The target was a plasmid stabilization system protein from Streptomycetaceae.

Target sequence: MSHTVVWEHAAAEGLKRLRARYGDAVKPFVRAVNALGSDPEPPASSKLGGTSLRRLRVGDFRATYEIDGTRIAVKILTVGATPA

Starting binder sequence: MEYSSEEAKKIAKKPLKIFLAIYASPEFKKYVKEVAKKNNISEGDVFEDVEEDYYEEVYKIRGDRKVLIYFISEFEALKSDPKALEEFLKENQ

Here is the predicted structure of the unmutated complex.
């Protein structure tokens, strides 16, 4: 079952900052985040310990998200990067 | 309603100051390099492990999902903007 991927405001703002700093390097990460709709728990994702939130890692980039089984949605809550 | 957005931001502010100050310190950067070398992993992997510890600590202390989400969002925003981070750490509250 495919989930709708919803970019919440904070994540959309975070993505703007990542694009401003890292340019086109962000594109594979964005594709991977949007693919969570088809595969919400890929191998590159793990549960943030002690919480219901998940973190997807793609290279130096990461997203924090939540799977809403009631609405069949993946809510993208934050995005960011580790220092290189 | 557990916490308002305003309340969650207030609650998250103190741990943000503490953990971002550690994150930005030269001592922490040296620690990260040493751990990465000792364990043959990237510095990024070391940072991620520490960040997950910060997130778990905030959640255990505050117990509120909205507070944790605001903490993560602001932590990521400030660590990715060195000028904003420097300004944030200089402002005392």
């Amino acid at each position: 079952m495919s989930h709708t991927v919803v970019w919440e405001h904070a994540a959309a703002e975070g993505l703007k900052r990542l694009r401003a700093r890292y340019g086109d390097a962000v594109k594979p990460f964005v594709r991977a985040v949007n693919a969570l709709g088809s595969d919400p728990e890929p191998p590159a994702s793990s549960k943030l310990g002690g919480t219901s939130l998940r973190r997807l890692r793609v290279g130096d980039f990461r997203a924090t998200y939540e799977i809403d089984g009631t609405r069949i949605a993946v809510k993208i809550l934050t995005v960011g990067a580790t220092p290189a | 309603m557990e916490y308002s957005s305003e309340e969650a931001k207030k609650i998250a502010k103190k741990p943000l100051k503490i953990f971002l100050a550690i994150y930005a310190s030269p001592e922490f950067k040296k620690y990260v390099k040493e751990v990465a070398k000792k364990n043959n992993i990237s510095e990024g992997d070391v940072f991620e492990d520490v960040e997950e510890d910060y997130y778990e600590e905030v959640y255990k202390i505050r117990g509120d999902r909205k507070v944790l989400i605001y903490f993560i969002s602001e932590f990521e925003a400030l660590k990715s903007d060195p000028k904003a981070l420097e300004e944030f750490l200089k402002e005392n509250q």

All structures and changes in binding described here were computed, and none was measured.

Trial 1 made the edit I69T in the binder's fourth helix, where Ile69 rested against the target's Leu77. With the starting design as the parent, predicted affinity stayed at baseline, and the edit was dropped. Threonine still met Leu77, so a smaller branched side chain apparently sufficed in this parent. Elsewhere, the binder's Glu52 and Arg65 gained contacts, while its Ser80 lost a hydrogen bond.

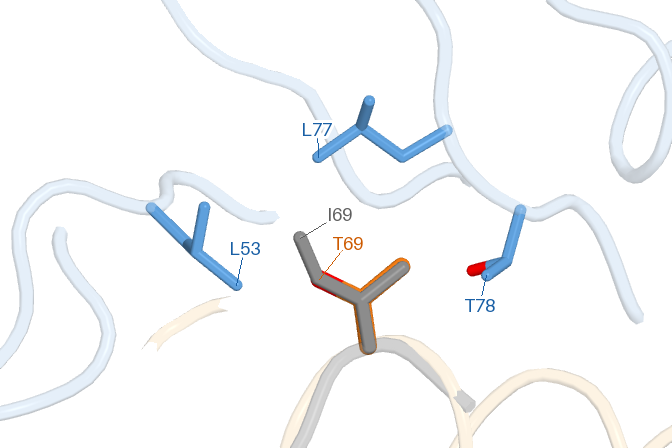
I69T near the target's Leu53, Leu77 and Thr78, with the old side chain in gray, the new one in orange and target residues in blue. In every panel, a dashed line is a polar contact in that particular model; only those that persist from model to model count as bonds in the text.

Trial 2 was S80D, further along helix 4, where the backbone of Ser80 hydrogen-bonded to the target's Arg21. In silico, affinity improved, and the variant became the parent. Aspartate kept the backbone bond and also lay against Arg21. A negative charge beside that positive side chain was the likely benefit.

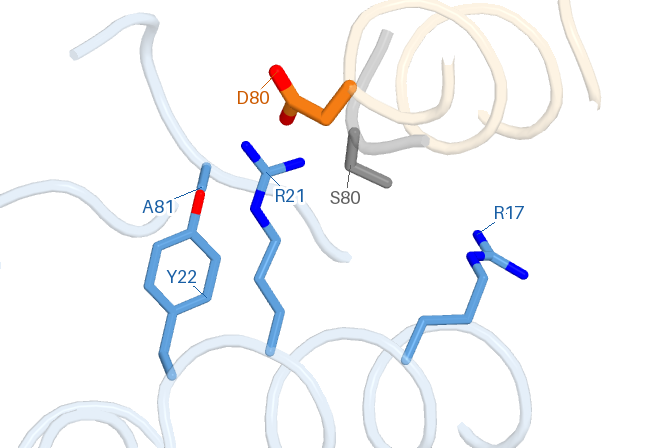
S80D with the target's Arg17, Arg21, Tyr22 and Ala81.

Trial 3 was G44S in helix 3, where Gly44 only grazed the target's Arg57. In terms of binding, the variant was presumably on par with the parent, which was retained. Serine reached the target's Thr82. There seemed to be room for a small side chain here, but little to gain from this one.

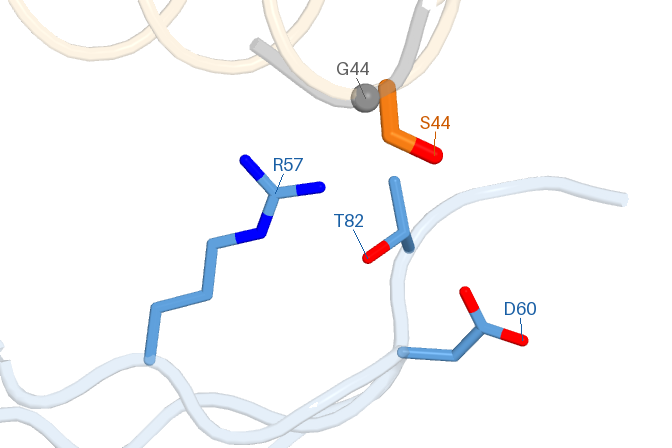
G44S with the target's Arg57, Asp60 and Thr82.

Trial 4, D45N, removed the charge from a helix 3 aspartate that formed a salt bridge with the target's Arg57. Applied to the parent, it was predicted to be binding-neutral and was not kept. Asparagine hydrogen-bonded to the same arginine, and the binder's Glu48, Leu68 and Lys79 picked up contacts. Together these may have made up for the lost salt bridge.

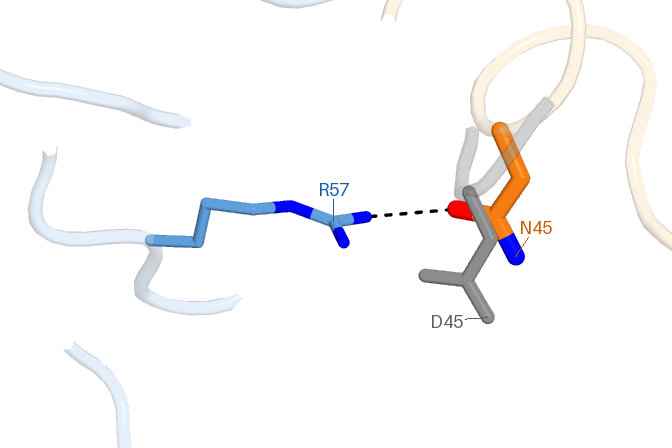
D45N beside the target's Arg57.

Trial 5 was E56P in helix 3, where Glu56 made only glancing contact with the target's Gly49. The edit was likely a major setback for binding and was discarded. The variant could not be placed reliably on the target. Proline lacks the backbone NH that a helix needs, so it probably distorted a helix carrying much of the interface.

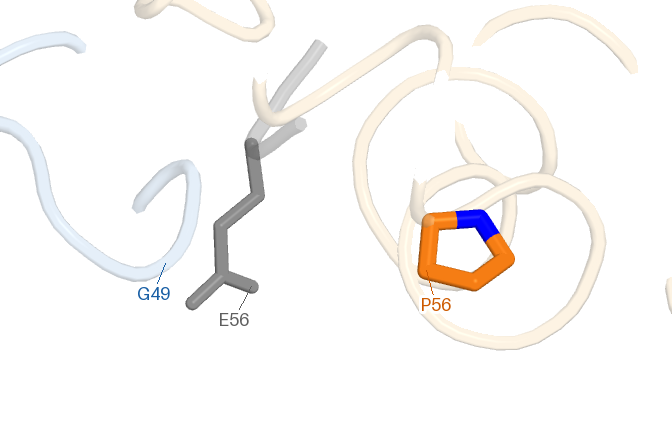
E56P near the target's Gly49, with the variant laid onto the parent's pose.

Trial 6 was Y59N, also in helix 3, where Tyr59 lay across the target's loop residues Gly50 and Thr51. From what the model said, the edit likely had no effect on binding, and tyrosine stayed. Asparagine still touched Thr51 and hydrogen-bonded to the backbone of Gly50. That bond may have compensated for the missing ring.

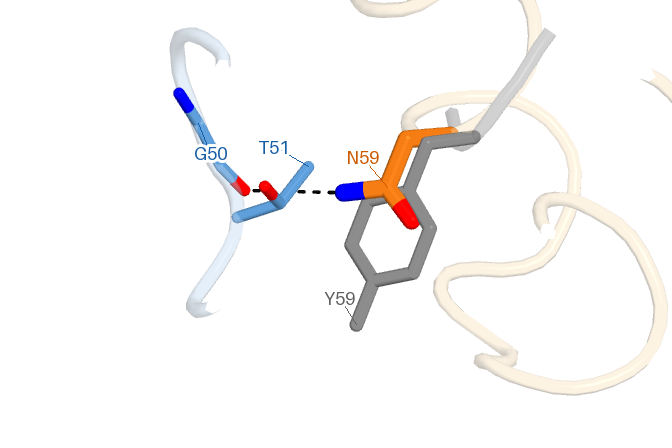
Y59N with the target's Gly50 and Thr51.

Trial 7 was S73T in helix 4, where Ser73 sat at the fringe of the target's Ala10, Arg17 and Thr78. Predicted affinity remained at the parent's level, so the edit was set aside. Threonine merely brushed the target's Ala10, Leu77 and Thr78. One extra methyl group was apparently too little to form a useful contact or to crowd the site.

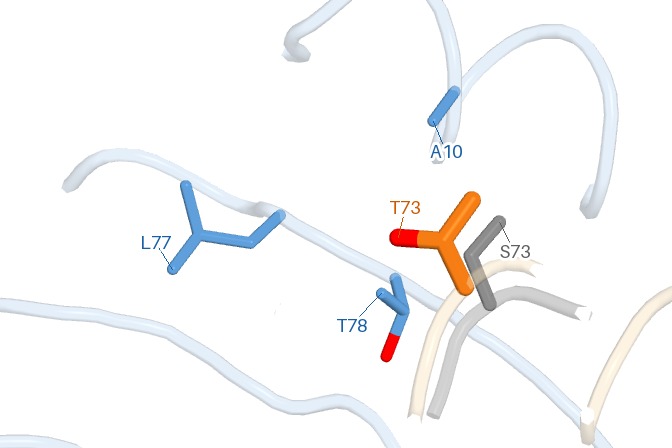
S73T with the target's Ala10, Leu77 and Thr78.

Trial 8 was E76Y in helix 4. Glu76 formed a salt bridge with the target's Arg62 and also lay against its Val79 and Gly80. In silico, affinity declined relative to the parent, and the edit was rejected. Tyrosine kept the Val79 and Gly80 contacts but not the salt bridge. The binder's Glu51 and Asp45 also lost their bridges to the target's Arg62 and Arg57, respectively, although its Glu52 gained one to Arg57. A neutral ring seemed a poor substitute for an acid near these arginines.

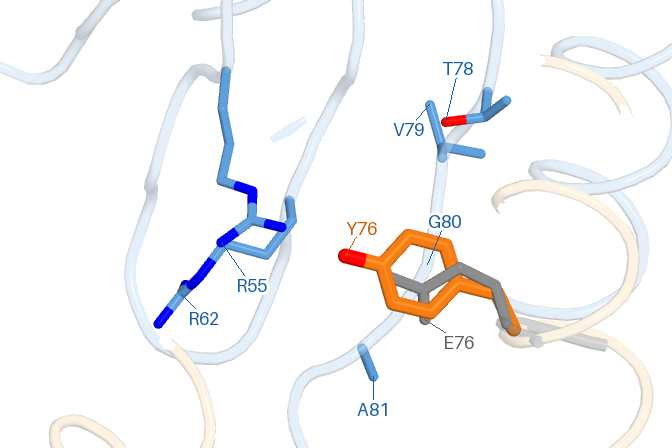
E76Y with the target's Arg55, Arg62, Thr78, Val79, Gly80 and Ala81.

Trial 9, S73K, put lysine in place of the serine that skimmed the target's Ala10, Arg17 and Thr78. This presumably made the binder inferior to the parent, and it was not carried forward. Lysine formed a salt bridge with the target's Glu8 and pressed against Ala10 and Thr78, while the binder's Glu76 lost touch with the target's Gly80. The contacts did not clearly explain the decline, though a long, positive side chain may have been harder to accommodate than serine or threonine.

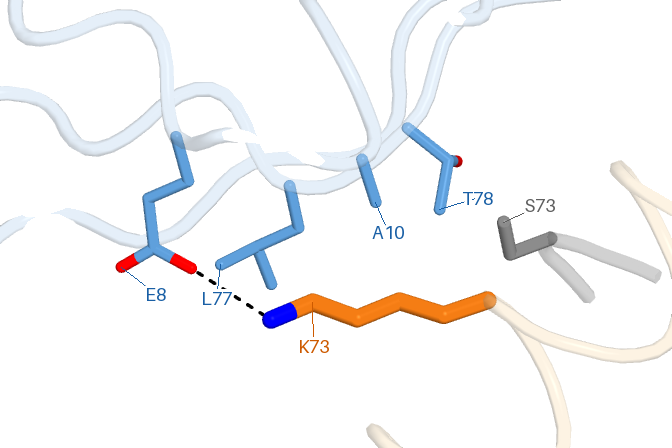
S73K with the target's Glu8, Ala10, Leu77 and Thr78.

Trial 10, E52D, shortened a helix 3 glutamate that leaned on the target's Leu48. It was computed to be binding-neutral, and the parent stood. Aspartate gave up Leu48 for a salt bridge with the target's Arg55, and the binder's Tyr59 came away from the target's Gly50. The gain and the losses may have roughly canceled.

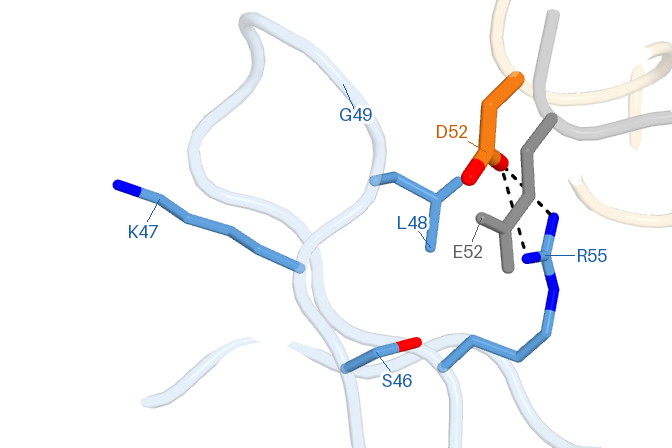
E52D with the target's Ser46, Lys47, Leu48, Gly49 and Arg55.

Trial 11, E51K, reversed the charge of a helix 3 glutamate that bridged to the target's Arg55 and Arg62. It was likely a severe setback for binding and was discarded. No dependable bound arrangement emerged. Lysine presumably turned attraction to both arginines into repulsion.

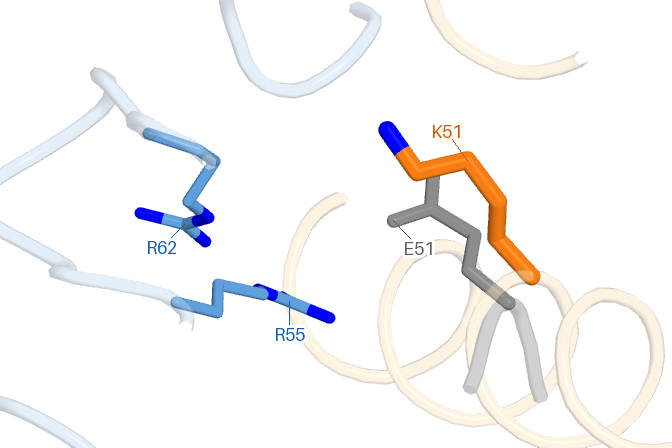
E51K with the target's Arg55 and Arg62.

Trial 12 was R65Q in helix 4, where Arg65 formed a salt bridge with the target's Glu66. According to the model, the edit likely enhanced binding, and it joined S80D in the parent. Glutamine hydrogen-bonded to Glu66 and to both the side chain and backbone of the target's Ser52, while settling against Thr51 and Leu53. The shorter amide, which can both donate and accept hydrogen bonds, probably fitted this loop well enough to outweigh the salt bridge.

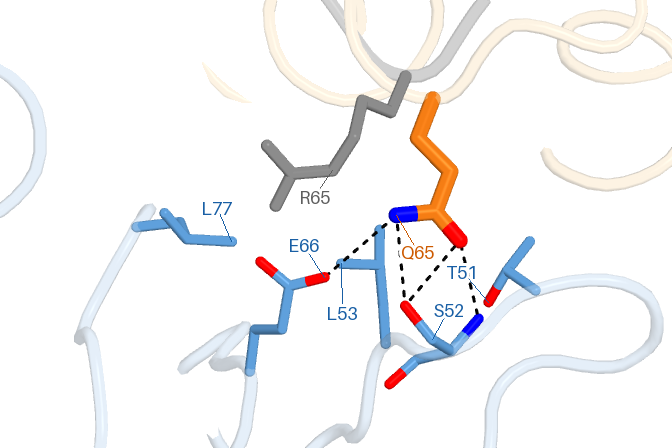
R65Q with the target's Thr51, Ser52, Leu53, Glu66 and Leu77.

Trial 13 was I69L. In this parent, Ile69 touched both Leu53 and Leu77 of the target. The edit lowered predicted affinity, so isoleucine stayed. Leucine met only Leu77. Isoleucine and the previously tolerated threonine both branch next to the backbone, whereas leucine branches further out, so shape may have mattered more than hydrophobicity. Threonine, however, had been tried in a different parent.

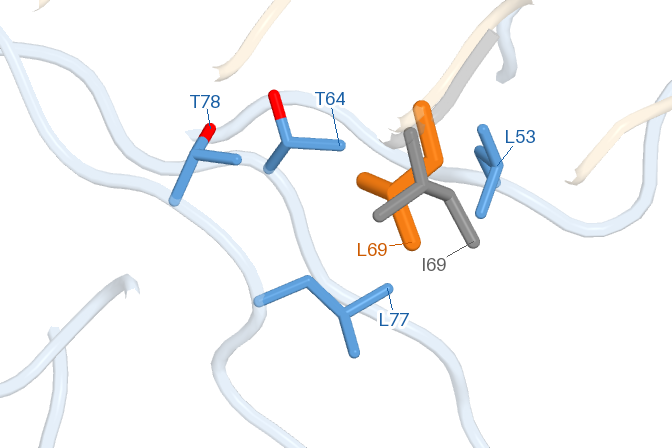
I69L with the target's Leu53, Thr64, Leu77 and Thr78.

Trial 14 was A77E in helix 4, where Ala77 was only just within reach of the target's Arg17. In silico, affinity was on par with the parent, and the edit was left out. Glutamate lay against Arg17 without forming a salt bridge, which may be why the opposite charges brought no clear gain.

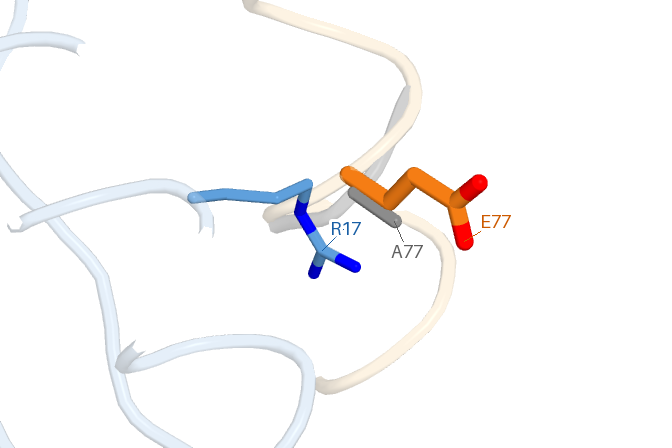
A77E beside the target's Arg17.

Trial 15 applied E51K to the parent that now contained Gln65, with Glu51 still paired to the target's Arg55 and Arg62. The variant was presumably a far inferior binder and was dropped. Lysine found no lasting contact with the target, and the binder's Glu76 lost its own salt bridge to Arg62. Charge reversal thus appeared to disturb the neighboring pairing too, and Gln65 did not rescue it.

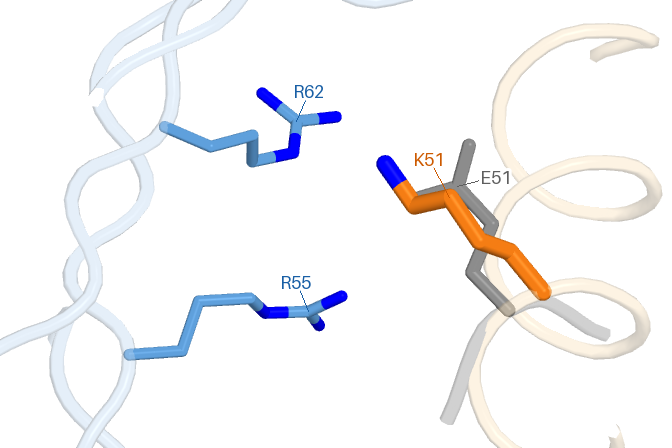
E51K in the Gln65 parent, with the target's Arg55 and Arg62.

Trial 16, F47Y, added a hydroxyl to a helix 3 ring that rested on the target's Pro83. The edit was predicted to favor binding and was carried forward with S80D and R65Q. Tyrosine kept the Pro83 contact and extended to the target's Thr82. Aromatic rings sit well against proline, and the slightly longer side chain probably covered more of this loop.

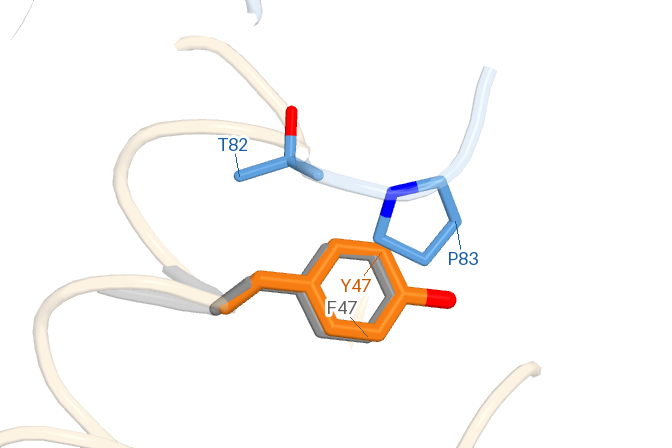
F47Y with the target's Thr82 and Pro83.

Trial 17, E76D, shortened the glutamate that paired with the target's Arg62 and touched its Val79 and Gly80. It was likely a large setback for binding and was rejected. Aspartate kept Val79 and Gly80 but lost Arg62, and the binder's Glu52 lost a salt bridge to the target's Arg55. New contacts from the binder's Tyr55 and Asp80 did not make up for this. Since tyrosine had also given up the Arg62 bridge, the position seemed to need both a negative charge and glutamate's reach.

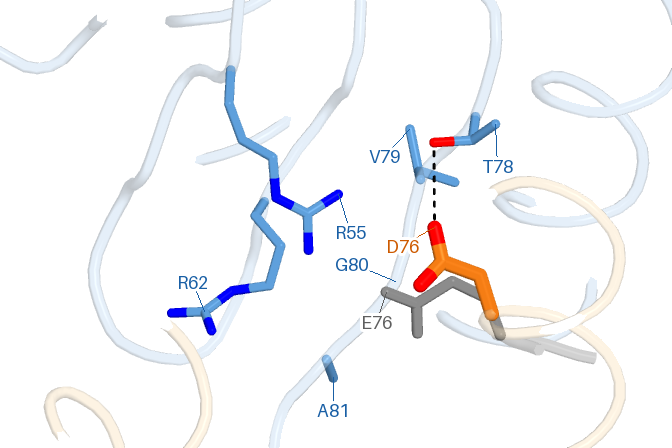
E76D with the target's Arg55, Arg62, Thr78, Val79, Gly80 and Ala81.

Trial 18 was Y59E. In this parent, Tyr59 covered the target's Gly50 and Thr51 and hydrogen-bonded to the Gly50 backbone. The model indicated that the edit greatly diminished binding, and it was not kept. Glutamate touched only Thr51, and the binder's Gln65 lost its contact with Thr51 and its hydrogen bond to the target's Glu66. Tyrosine and asparagine could both bond to Gly50, so this loop probably preferred a neutral hydrogen-bond donor to a carboxylate.

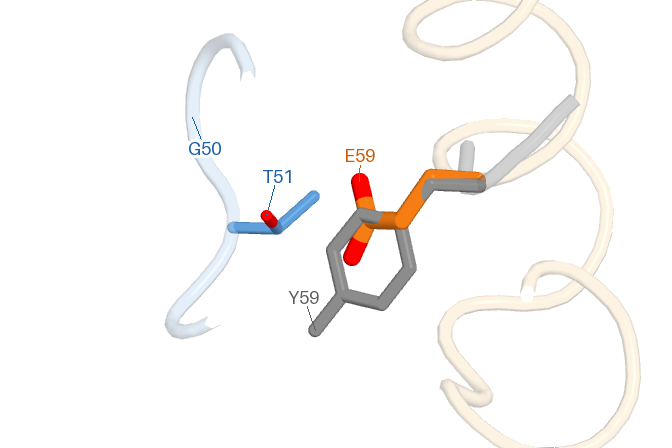
Y59E with the target's Gly50 and Thr51.

Trial 19, Y47M, replaced the ring lying on the target's Thr82 and Pro83 with a flexible chain. Predicted affinity fell sharply, and the parent was retained. Methionine scarcely reached Pro83. Contacts also shifted elsewhere: the binder's Glu76 took over the bridge to the target's Arg55 from Glu52, and Tyr59 lost its bond to the target's Gly50. Phenylalanine and tyrosine both offered a flat face to the proline, which may have steadied the whole interface.

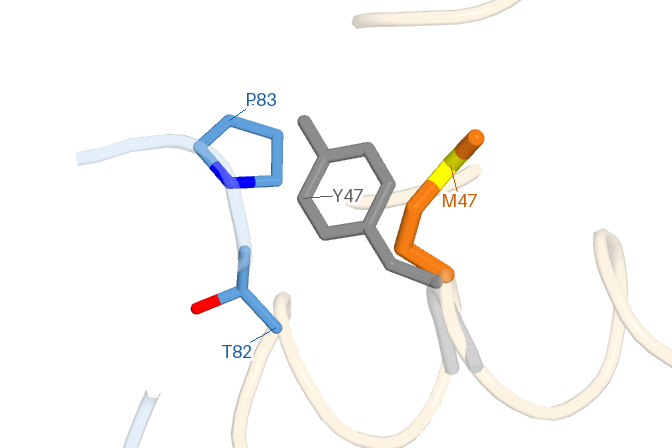
Y47M with the target's Thr82 and Pro83.

The best design overall came from trial 16 and combined F47Y+R65Q+S80D. It was predicted to bind far better than the starting design, and its interface was modelled with confidence.

Final binder sequence: MEYSSEEAKKIAKKPLKIFLAIYASPEFKKYVKEVAKKNNISEGDVYEDVEEDYYEEVYKIRGDQKVLIYFISEFEALKDDPKALEEFLKENQ

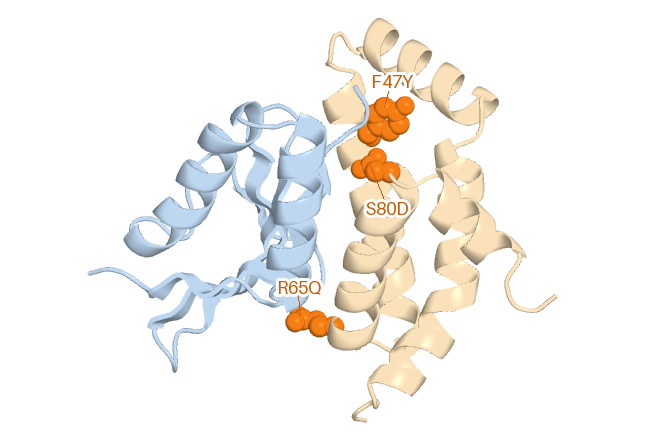
The whole final complex, with the target in pale blue, the binder in pale orange and the side chains that differ from the start as orange spheres.

Taken together, the predictions favored a binder that presented acids from helices 3 and 4 to the target's arginines. Glutamate mattered most clearly at binder position 51, bridging the target's Arg55 and Arg62, and at 76, reaching Arg62. The binder's Glu48 joined the same network but was never varied. Its Asp80 formed a salt bridge with the target's Arg21 in the final design. Binder positions 45 and 52 were more forgiving, accepting asparagine and aspartate, respectively.

Around these charges, the predictions favored an aromatic ring at binder position 47, preferably tyrosine, against the target's Thr82 and Pro83. The target loop from Gly50 to Leu53 was best served by neutral hydrogen-bonding side chains: tyrosine or asparagine at 59 and glutamine at 65. Isoleucine at 69 suited the target's Leu53 and Leu77, while the edits at 44 and 77 offered no clear gain.

The changes to avoid, by the same predictions, were lysine at 51 or 73, proline at 56 within helix 3, glutamate at 59, leucine at 69, methionine at 47, and aspartate or tyrosine at 76.